# Side-chain changes in a nanobody designed against myoferlin

The target is human myoferlin.

Target sequence: IDPFTADAGHTEFTDEVYQNESRYPGGDWKPAEDTYTDANGDKAASPSELTCPPGWEWEDDAWSYDINRAVDEKGWEYGITIPPDHKPKSWVAAEKMYHTHRRRRLVRKRKKDLTQTASSTAR

Starting nanobody (the binder), numbered sequentially along the chain: QVQLQESGGGLVQAGGSLRLSCTASGRTFSDFMMGWFRQAPGKDREFVAAIFGNGGIIDNAGSVKGRFTISRDNAKNTVYLQMNSLKPEDTAVYYCAALDMRRRPSNPGFKYWGQGTQVTVSS

The predicted pose of the binder on its target:
């Protein structure tokens, strides 16, 4: 990235993590065994463990739920596990009694610290 | 650990009826919530209906409401799906599935599945 022509799209990034919950049908939702995952369902660090990478600073003050998706009013989407990988293959916004899994997307924007990057490369 | 085997699939004309059966072997049948799912070519597996050990029923009101009826005979370890007023869009492989309700597992879901039975509805 050229620091003199830095574009907002080239110097910004949105981190994401999914919060996962599970239940027996009709029961109370509880944190899933892998409570935080990436979009593929693979285990990921919790929001509290995620620190801004070197050379970057958080633009957003906190993690927030992404409700600008096909999700319910609290950001949840619902599914069931299907073989062979035992991960939901599809998600819906409307909770039904037979759903055993739900997840919601947390996001936080960060921006590149161009002053620190420029200092590091001041040759 | 339970083994599931579907039967009763086949070719049927639109407007016709078909009854699917799924026989369970292994552990006590009444401990399982039994379900029917379907998958048309190129589509995700779709929930059709489920029935608790005590006879309570859940169905997919959107696509099959009023046309399909799930039932079970615990003495025969068998769950049924009565399909009436069949339409060509009901063409799919139909899967029987089971969810163990005896205890709270760390990752609940429909864990046991049959191999599926083909249903083809001709116009």
């Amino acid at each position: 990235i050229d620091p003199f022509t830095a574009d907002a799209g080239h110097t910004e990034f949105t981190d994401e993590v999914y919060q996962n919950e599970s239940r027996y049908p009709g029961g109370d939702w509880k944190p899933a065994e892998d409570t935080y995952t990436d979009a593929n369902g693979d285990k990921a660090a919790s929001p509290s463990e995620l620190t801004c990478p070197p050379g970057w600073e958080w633009e957003d003050d906190a993690w927030s739920y992404d409700i600008n998706r096909a999700v319910d009013e609290k950001g949840w989407e619902y599914g069931i596990t299907i073989p062979p990988d035992h991960k939901p293959k599809s998600w819906v916004a409307a909770e039904k009694m037979y759903h055993t899994h739900r997840r919601r997307r947390l996001v936080r924007k960060r921006k590149k610290d161009l002053t620190q990057t420029a200092s590091s490369t001041a040759r | 650990q339970v083994q599931l085997q579907e039967s009763g699939g086949g070719l049927v004309q639109a407007g016709g009826s078909l009854r699917l059966s799924c026989t369970a072997s292994g552990r006590t049948f009444s401990d399982f919530m039994m379900g029917w799912f379907r998958q048309a070519p190129g589509k995700d597996r779709e929930f059709v209906a489920a029935i608790f050990g005590n006879g309570g029923i859940i169905d997919n009101a959107g696509s099959v409401k009023g046309r399909f009826t799930i039932s079970r005979d615990n003495a025969k370890n068998t769950v049924y799906l009565q399909m009436n007023s069949l339409k060509p869009e009901d063409t799919a492989v139909y899967y029987c599935a089971a969810l163990d309700m005896r205890r709270r597992p760390s990752n609940p879901g429909f864990k046991y599945w049959g191999q599926g039975t083909q249903v083809t509805v001709s116009s």

Every structure and outcome described here comes from computational prediction, and none has been measured.

1. The first variant combines L99R and S106G in the binder's CDR3, and it is strongly disfavored by the calculation. In the starting design, L99 rests against target Y24 and P25, while S106 only grazes target S22 and E33. The variant has no reliable predicted binding position, so its contacts are unknown. Arginine brings a charge to a nonpolar contact and glycine loosens the backbone, and either could be responsible.

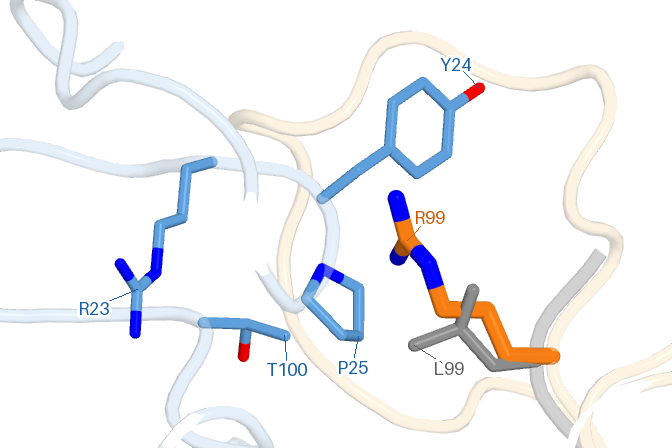
L99R near target R23, Y24, P25 and T100, with the variant laid onto the earlier design's pose, the old side chain in gray, the new one in orange and target residues in blue. Throughout, dashed lines are the polar contacts of just the one model drawn; only those that persist from model to model count as bonds in the text.

2. D100A and F110T, both in CDR3, are together heavily disfavored. Binder D100 originally just brushes target Y24, and F110 makes similarly slight contact with target T81. The variant cannot be placed on the target with confidence. Such light contacts do not explain so large a loss, although removing a charge and an aromatic ring may disturb the shape of the loop itself.

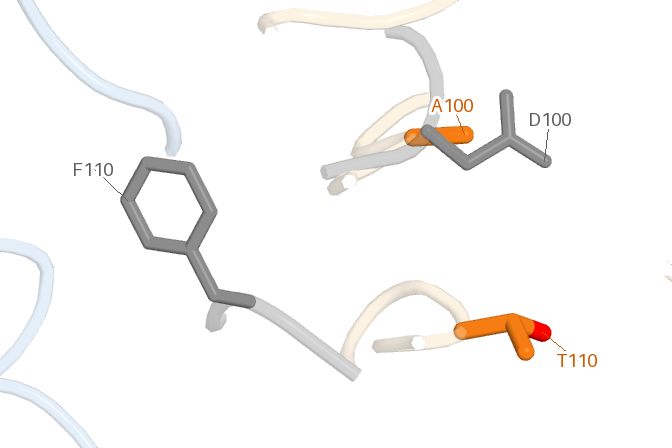
F110T and D100A, laid onto the earlier design's pose, with no target residue near enough to be drawn.

3. The CDR3 edit G109W leaves the calculated outcome essentially unchanged. The glycine has only marginal contact with target T81 and T100, whereas the tryptophan lies against T81 and H86. Binder M101 also comes to rest on target Y24, and binder S106 gains a backbone hydrogen bond to target S22. In exchange, binder D44 loses its contact with target S90, and binder P105 its packing on Y24. The gains and losses may simply cancel, and the edit is not kept.

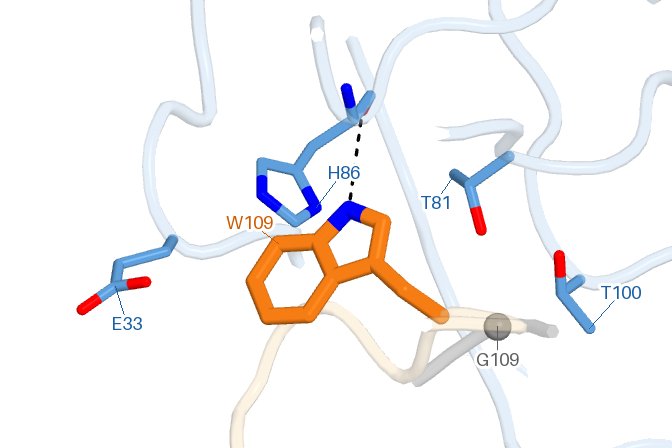
G109W with target E33, T81, H86 and T100.

4. The calculation strongly disfavors L99R paired with F110W. The first edit again replaces the leucine that sits on target Y24 and P25, and the second enlarges the ring at the edge of target T81. No dependable model of the complex results. The arginine is shared with variant 1, which casts suspicion on it, but this pair reveals little about the tryptophan.

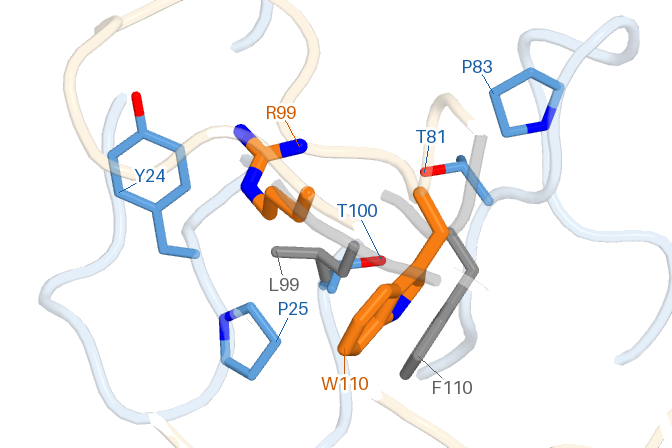
F110W and L99R with target Y24, P25, T81, P83 and T100.

5. On its own, F110V is disfavored. The phenylalanine has little contact with target T81 to lose, yet with valine the binder's placement becomes uncertain. A short, branched side chain apparently cannot stand in for the ring, perhaps because that bulk supports CDR3 in its binding shape.

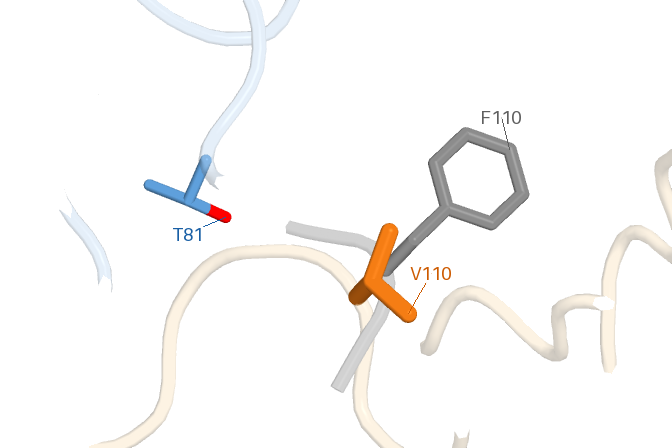
F110V beside target T81, with the variant laid onto the earlier design's pose.

6. L99R is next made alone, and the calculation disfavors it by a wide margin. The prediction again fails to settle on a binding position. The rings of target Y24 and P25 offer a largely nonpolar surface, which suits leucine but would poorly compensate a charged group for leaving water. This edit could by itself account for the results of variants 1 and 4, so those say little about its partners.

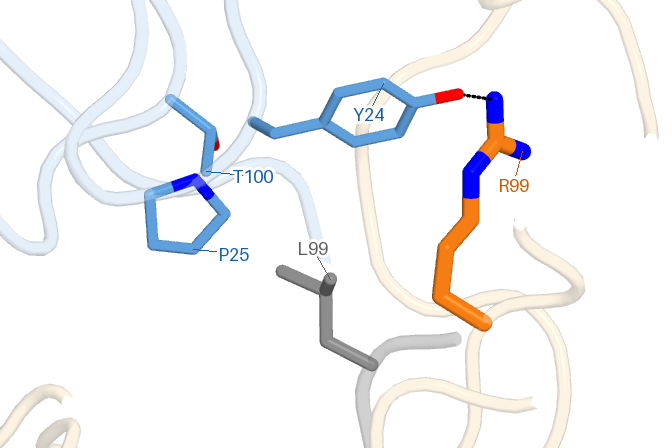
L99R with target Y24, P25 and T100.

7. A variant carrying S106T and F110L is disfavored. Both original CDR3 residues touch the target only lightly, S106 at S22 and E33, and F110 at T81. The new complex is too uncertain for its contacts to be read. Leucine preserves hydrophobicity but removes the aromatic ring, as valine did, which hints that greasiness alone is not enough at binder position 110. The added branch at position 106 may also contribute.

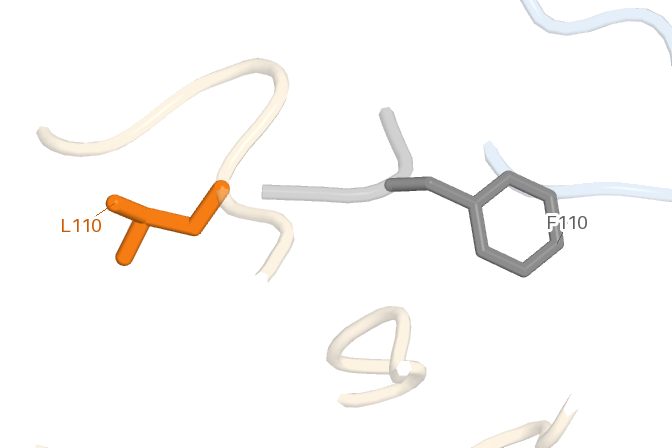
F110L, laid onto the earlier design's pose, with no target residue close enough to appear.

8. F52L in CDR2 and R104I in CDR3 are jointly disfavored by the calculation. Before the edits, binder F52 leans on target M97, and binder R104 both packs against target Y24 and forms a backbone hydrogen bond with it. Afterwards there is no trustworthy binding position. Leucine offers methionine less flat surface, and isoleucine is shorter than arginine and more restrictive for the backbone, but the two effects cannot be separated.

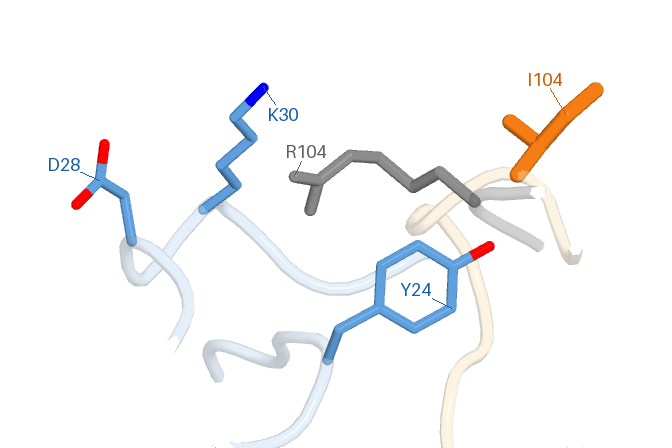
R104I with target Y24, D28 and K30.

9. The calculation favors R103Q together with K111Y, both in CDR3. Binder R103 has a backbone hydrogen bond to target Y24, which the glutamine only skims. Binder K111 has no stable contact, whereas the tyrosine settles against target T81 and H86. A ring that covers threonine and histidine is a plausible source of the gain, though both edits also remove a positive charge and neither is tested alone. This variant becomes the best design so far, and both edits are carried forward.

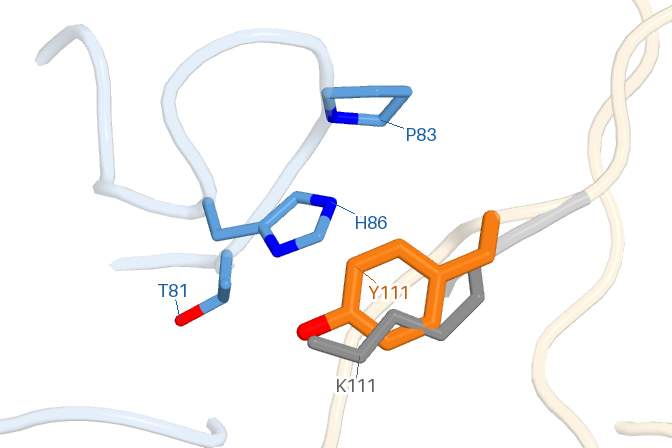
K111Y with target T81, P83 and H86.

10. F110W, now the only edit to that design, is favored. Where phenylalanine merely grazes target T81, tryptophan packs against target I80, makes a backbone hydrogen bond to T81 and forms a hydrogen bond with the backbone of target Y98. The indole has a larger nonpolar face and an NH donor that phenylalanine lacks, which probably explains the gain. Its earlier appearance in variant 4 was alongside L99R, which likely masked any benefit. W110 joins the best design so far.

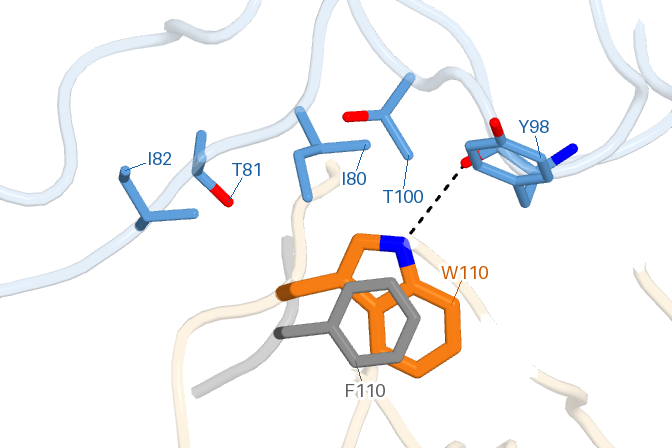
F110W with target I80, T81, I82, Y98 and T100.

11. With M101Y and R102T in CDR3, the variant is disfavored relative to the best design so far. Binder M101 by now rests on target Y24, and the tyrosine does the same, while the threonine gives up the faint contact that R102 has with Y24. Binder N107 gains a hydrogen bond to target H101, but binder P108 no longer packs against target S22. These small exchanges do not clearly explain the outcome, and neither edit is retained.

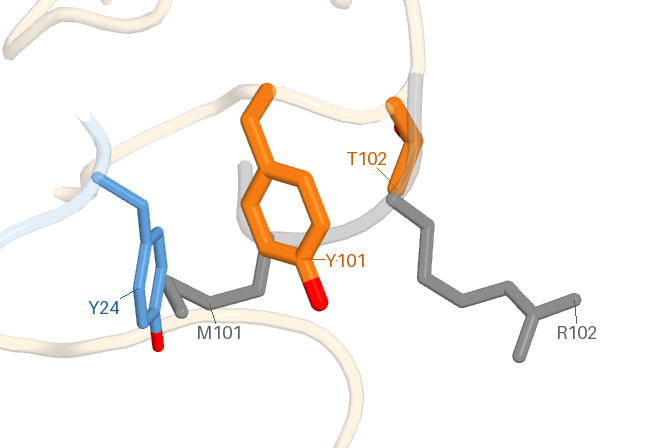
M101Y and R102T beside target Y24, with the old binder laid onto the new pose.

12. F52S in CDR2 combined with P108G in CDR3 is disfavored. In the best design so far, F52 has only slight contact with target P25, and serine has no steady contact at all. Binder P108 fits against target S22, R23 and Y24, whereas glycine just brushes S22, R23 and H101. Binder D59 replaces I58 against target M97, and binder M101 and P105 gain backbone hydrogen bonds to target Y24 and S22, respectively. These additions seem not to repay the removal of two rings, one of which also stiffens the loop.

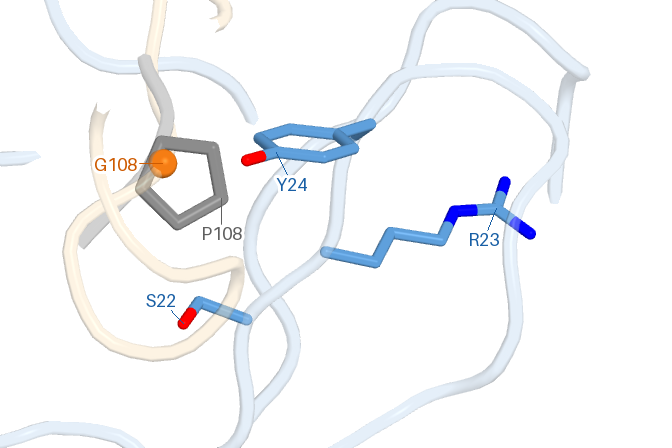
P108G with target S22, R23 and Y24.

13. The single CDR3 edit N107E is favored by the calculation. The asparagine packs against target E33 and hydrogen bonds to it. The longer glutamate forms hydrogen bonds with target S22, H101 and the backbone of E33, and lies against A32 and E33. Its carboxylate is a good acceptor for serine, histidine and backbone donors. That network appears to outweigh both the nearby negative charge of E33 and the loss of packing between binder M101 and target Y24. The edit is carried forward.

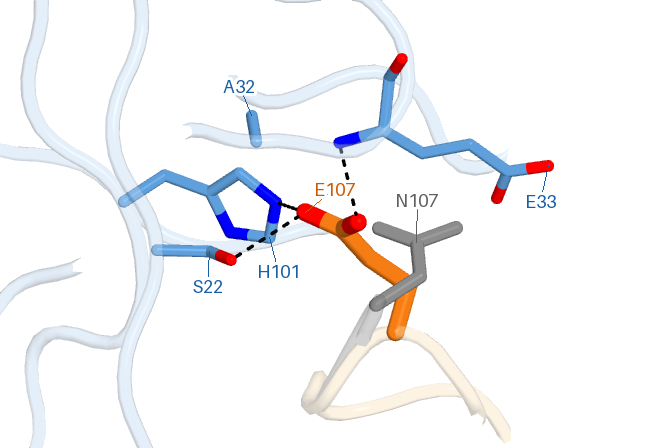
N107E with target S22, A32, E33 and H101.

14. Made alone on this updated design, S106G is strongly disfavored. The CDR3 serine has only a glancing contact with target Y24, yet with glycine the binder has no reliable placement. Lost contact hardly explains this. A more likely cause is that glycine frees the backbone next to binder E107 and P108, both of which need to be held against the target.

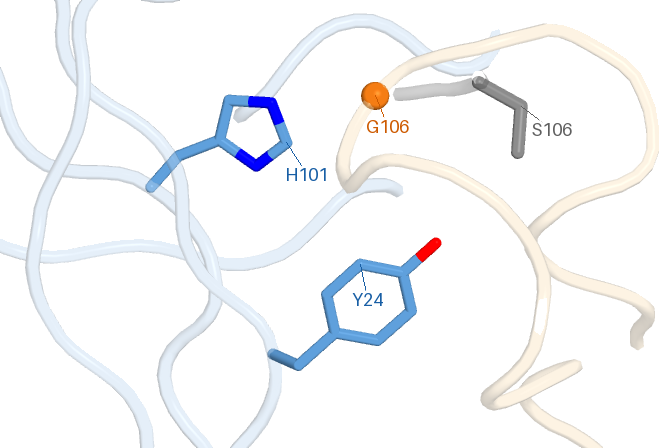
S106G near target Y24 and H101, with the variant laid onto the earlier design's pose.

15. I58V in CDR2 and S106P in CDR3 make a variant that the calculation favors. Valine keeps the isoleucine's contact with target M97. Proline trades the serine's light touch on target Y24 for an equally light one on E33, and binder framework residue R45 gains a backbone hydrogen bond to target S90. With so little change at the edited sites, stiffening by proline is an attractive explanation and fits the glycine result, but a contribution from valine cannot be excluded. Both edits enter the best design so far.

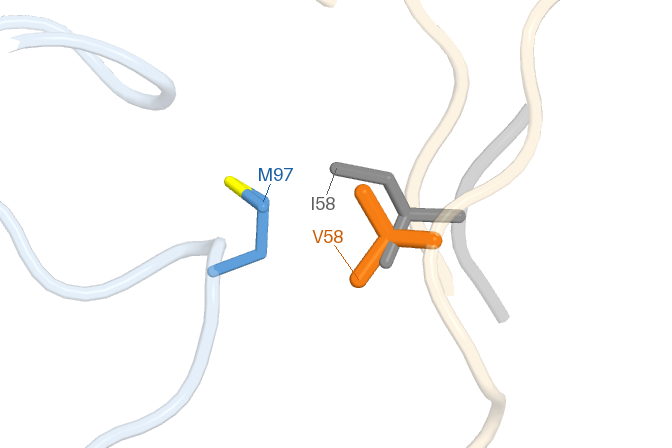
I58V beside target M97.

16. The calculation heavily disfavors P108E in CDR3. The proline sits against target S22, R23 and Y24, but the glutamate instead contacts target H86 and makes a backbone hydrogen bond to it, and the binder shifts on the target. Binder M101 gains packing on Y24, as does P106 on R23 and Y24. Meanwhile, binder R45 loses its contacts with target I82 and S90, and E107 its packing on A32. Together with variant 12, this suggests that the compact, rigid proline helps hold the loop in place. P108 stays.

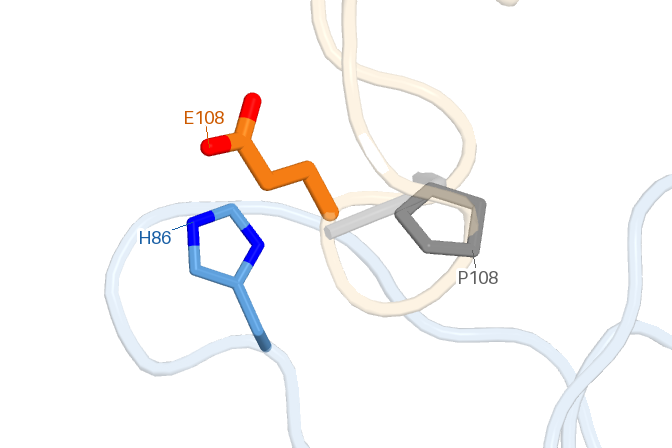
P108E beside target H86, with the old binder laid onto the new pose.

17. F52H in CDR2 with Y111D in CDR3 is strongly disfavored. Binder F52 at this stage packs against target P25 and M97, and the more polar histidine keeps neither contact. Aspartate exchanges the tyrosine's packing on target T81 and H86 for a hydrogen bond to H86. Binder P108 and W110 gain backbone hydrogen bonds with T81, and W113 gains contact with target I82. However, binder R45 comes away from target I82 and S90, and V58 from M97. The new polar contacts seem a poor substitute for the lost packing, though the blame cannot be divided between the edits.

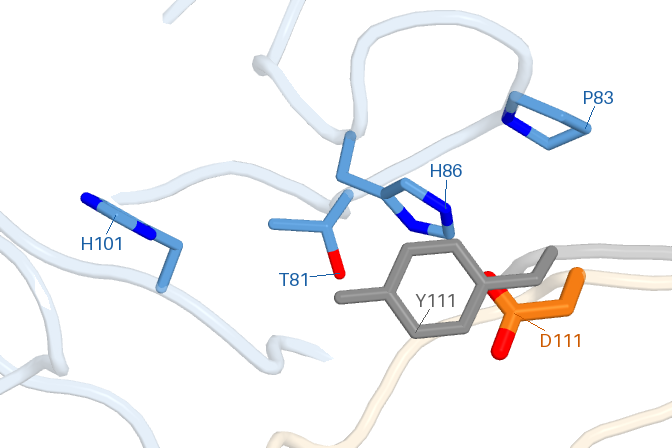
Y111D with target T81, P83, H86 and H101.

The best design overall is variant 15, which carries I58V, R103Q, S106P, N107E, F110W and K111Y. It is strongly favored over the starting design, and its interface is predicted with confidence.

Final sequence: QVQLQESGGGLVQAGGSLRLSCTASGRTFSDFMMGWFRQAPGKDREFVAAIFGNGGIVDNAGSVKGRFTISRDNAKNTVYLQMNSLKPEDTAVYYCAALDMRQRPPEPGWYYWGQGTQVTVSS

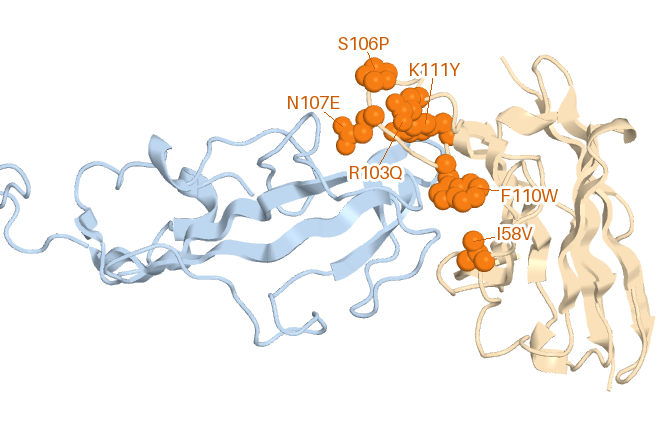
The whole final complex, with the target in pale blue, the binder in pale orange and side chains that differ from the start as orange spheres.

Against this target, the predictions favor a binder that covers two neighboring surfaces with nonpolar and aromatic side chains. On the first, target S22 to P25, binder L99 and P108 have the clearest support, while M33 adds packing on P25 and P105 a backbone hydrogen bond to Y24. The second includes target I80 to P83, H86, M97 and Y98. Here the predictions favor tryptophan at binder position 110, which combines packing with hydrogen bonding, and, less conclusively, tyrosine at 111. Framework residues F37, R45, F47 and W113 contact target I80, I82, Y98 and P83, respectively, but are never varied. In CDR2, V58 covers M97 and F52 bridges M97 and P25, although every replacement of F52 comes with a second edit.

The clearest polar preference is for glutamate at binder position 107, within reach of target S22, H101 and the backbone of E33. The loop around it appears to benefit from rigidity, with proline on either side. The predictions argue against arginine at binder position 99, glycine at 106, glutamate at 108 and smaller, nonaromatic side chains at 110. From paired edits only, they also caution against replacing the rings at 52 and 111 with smaller or more polar groups.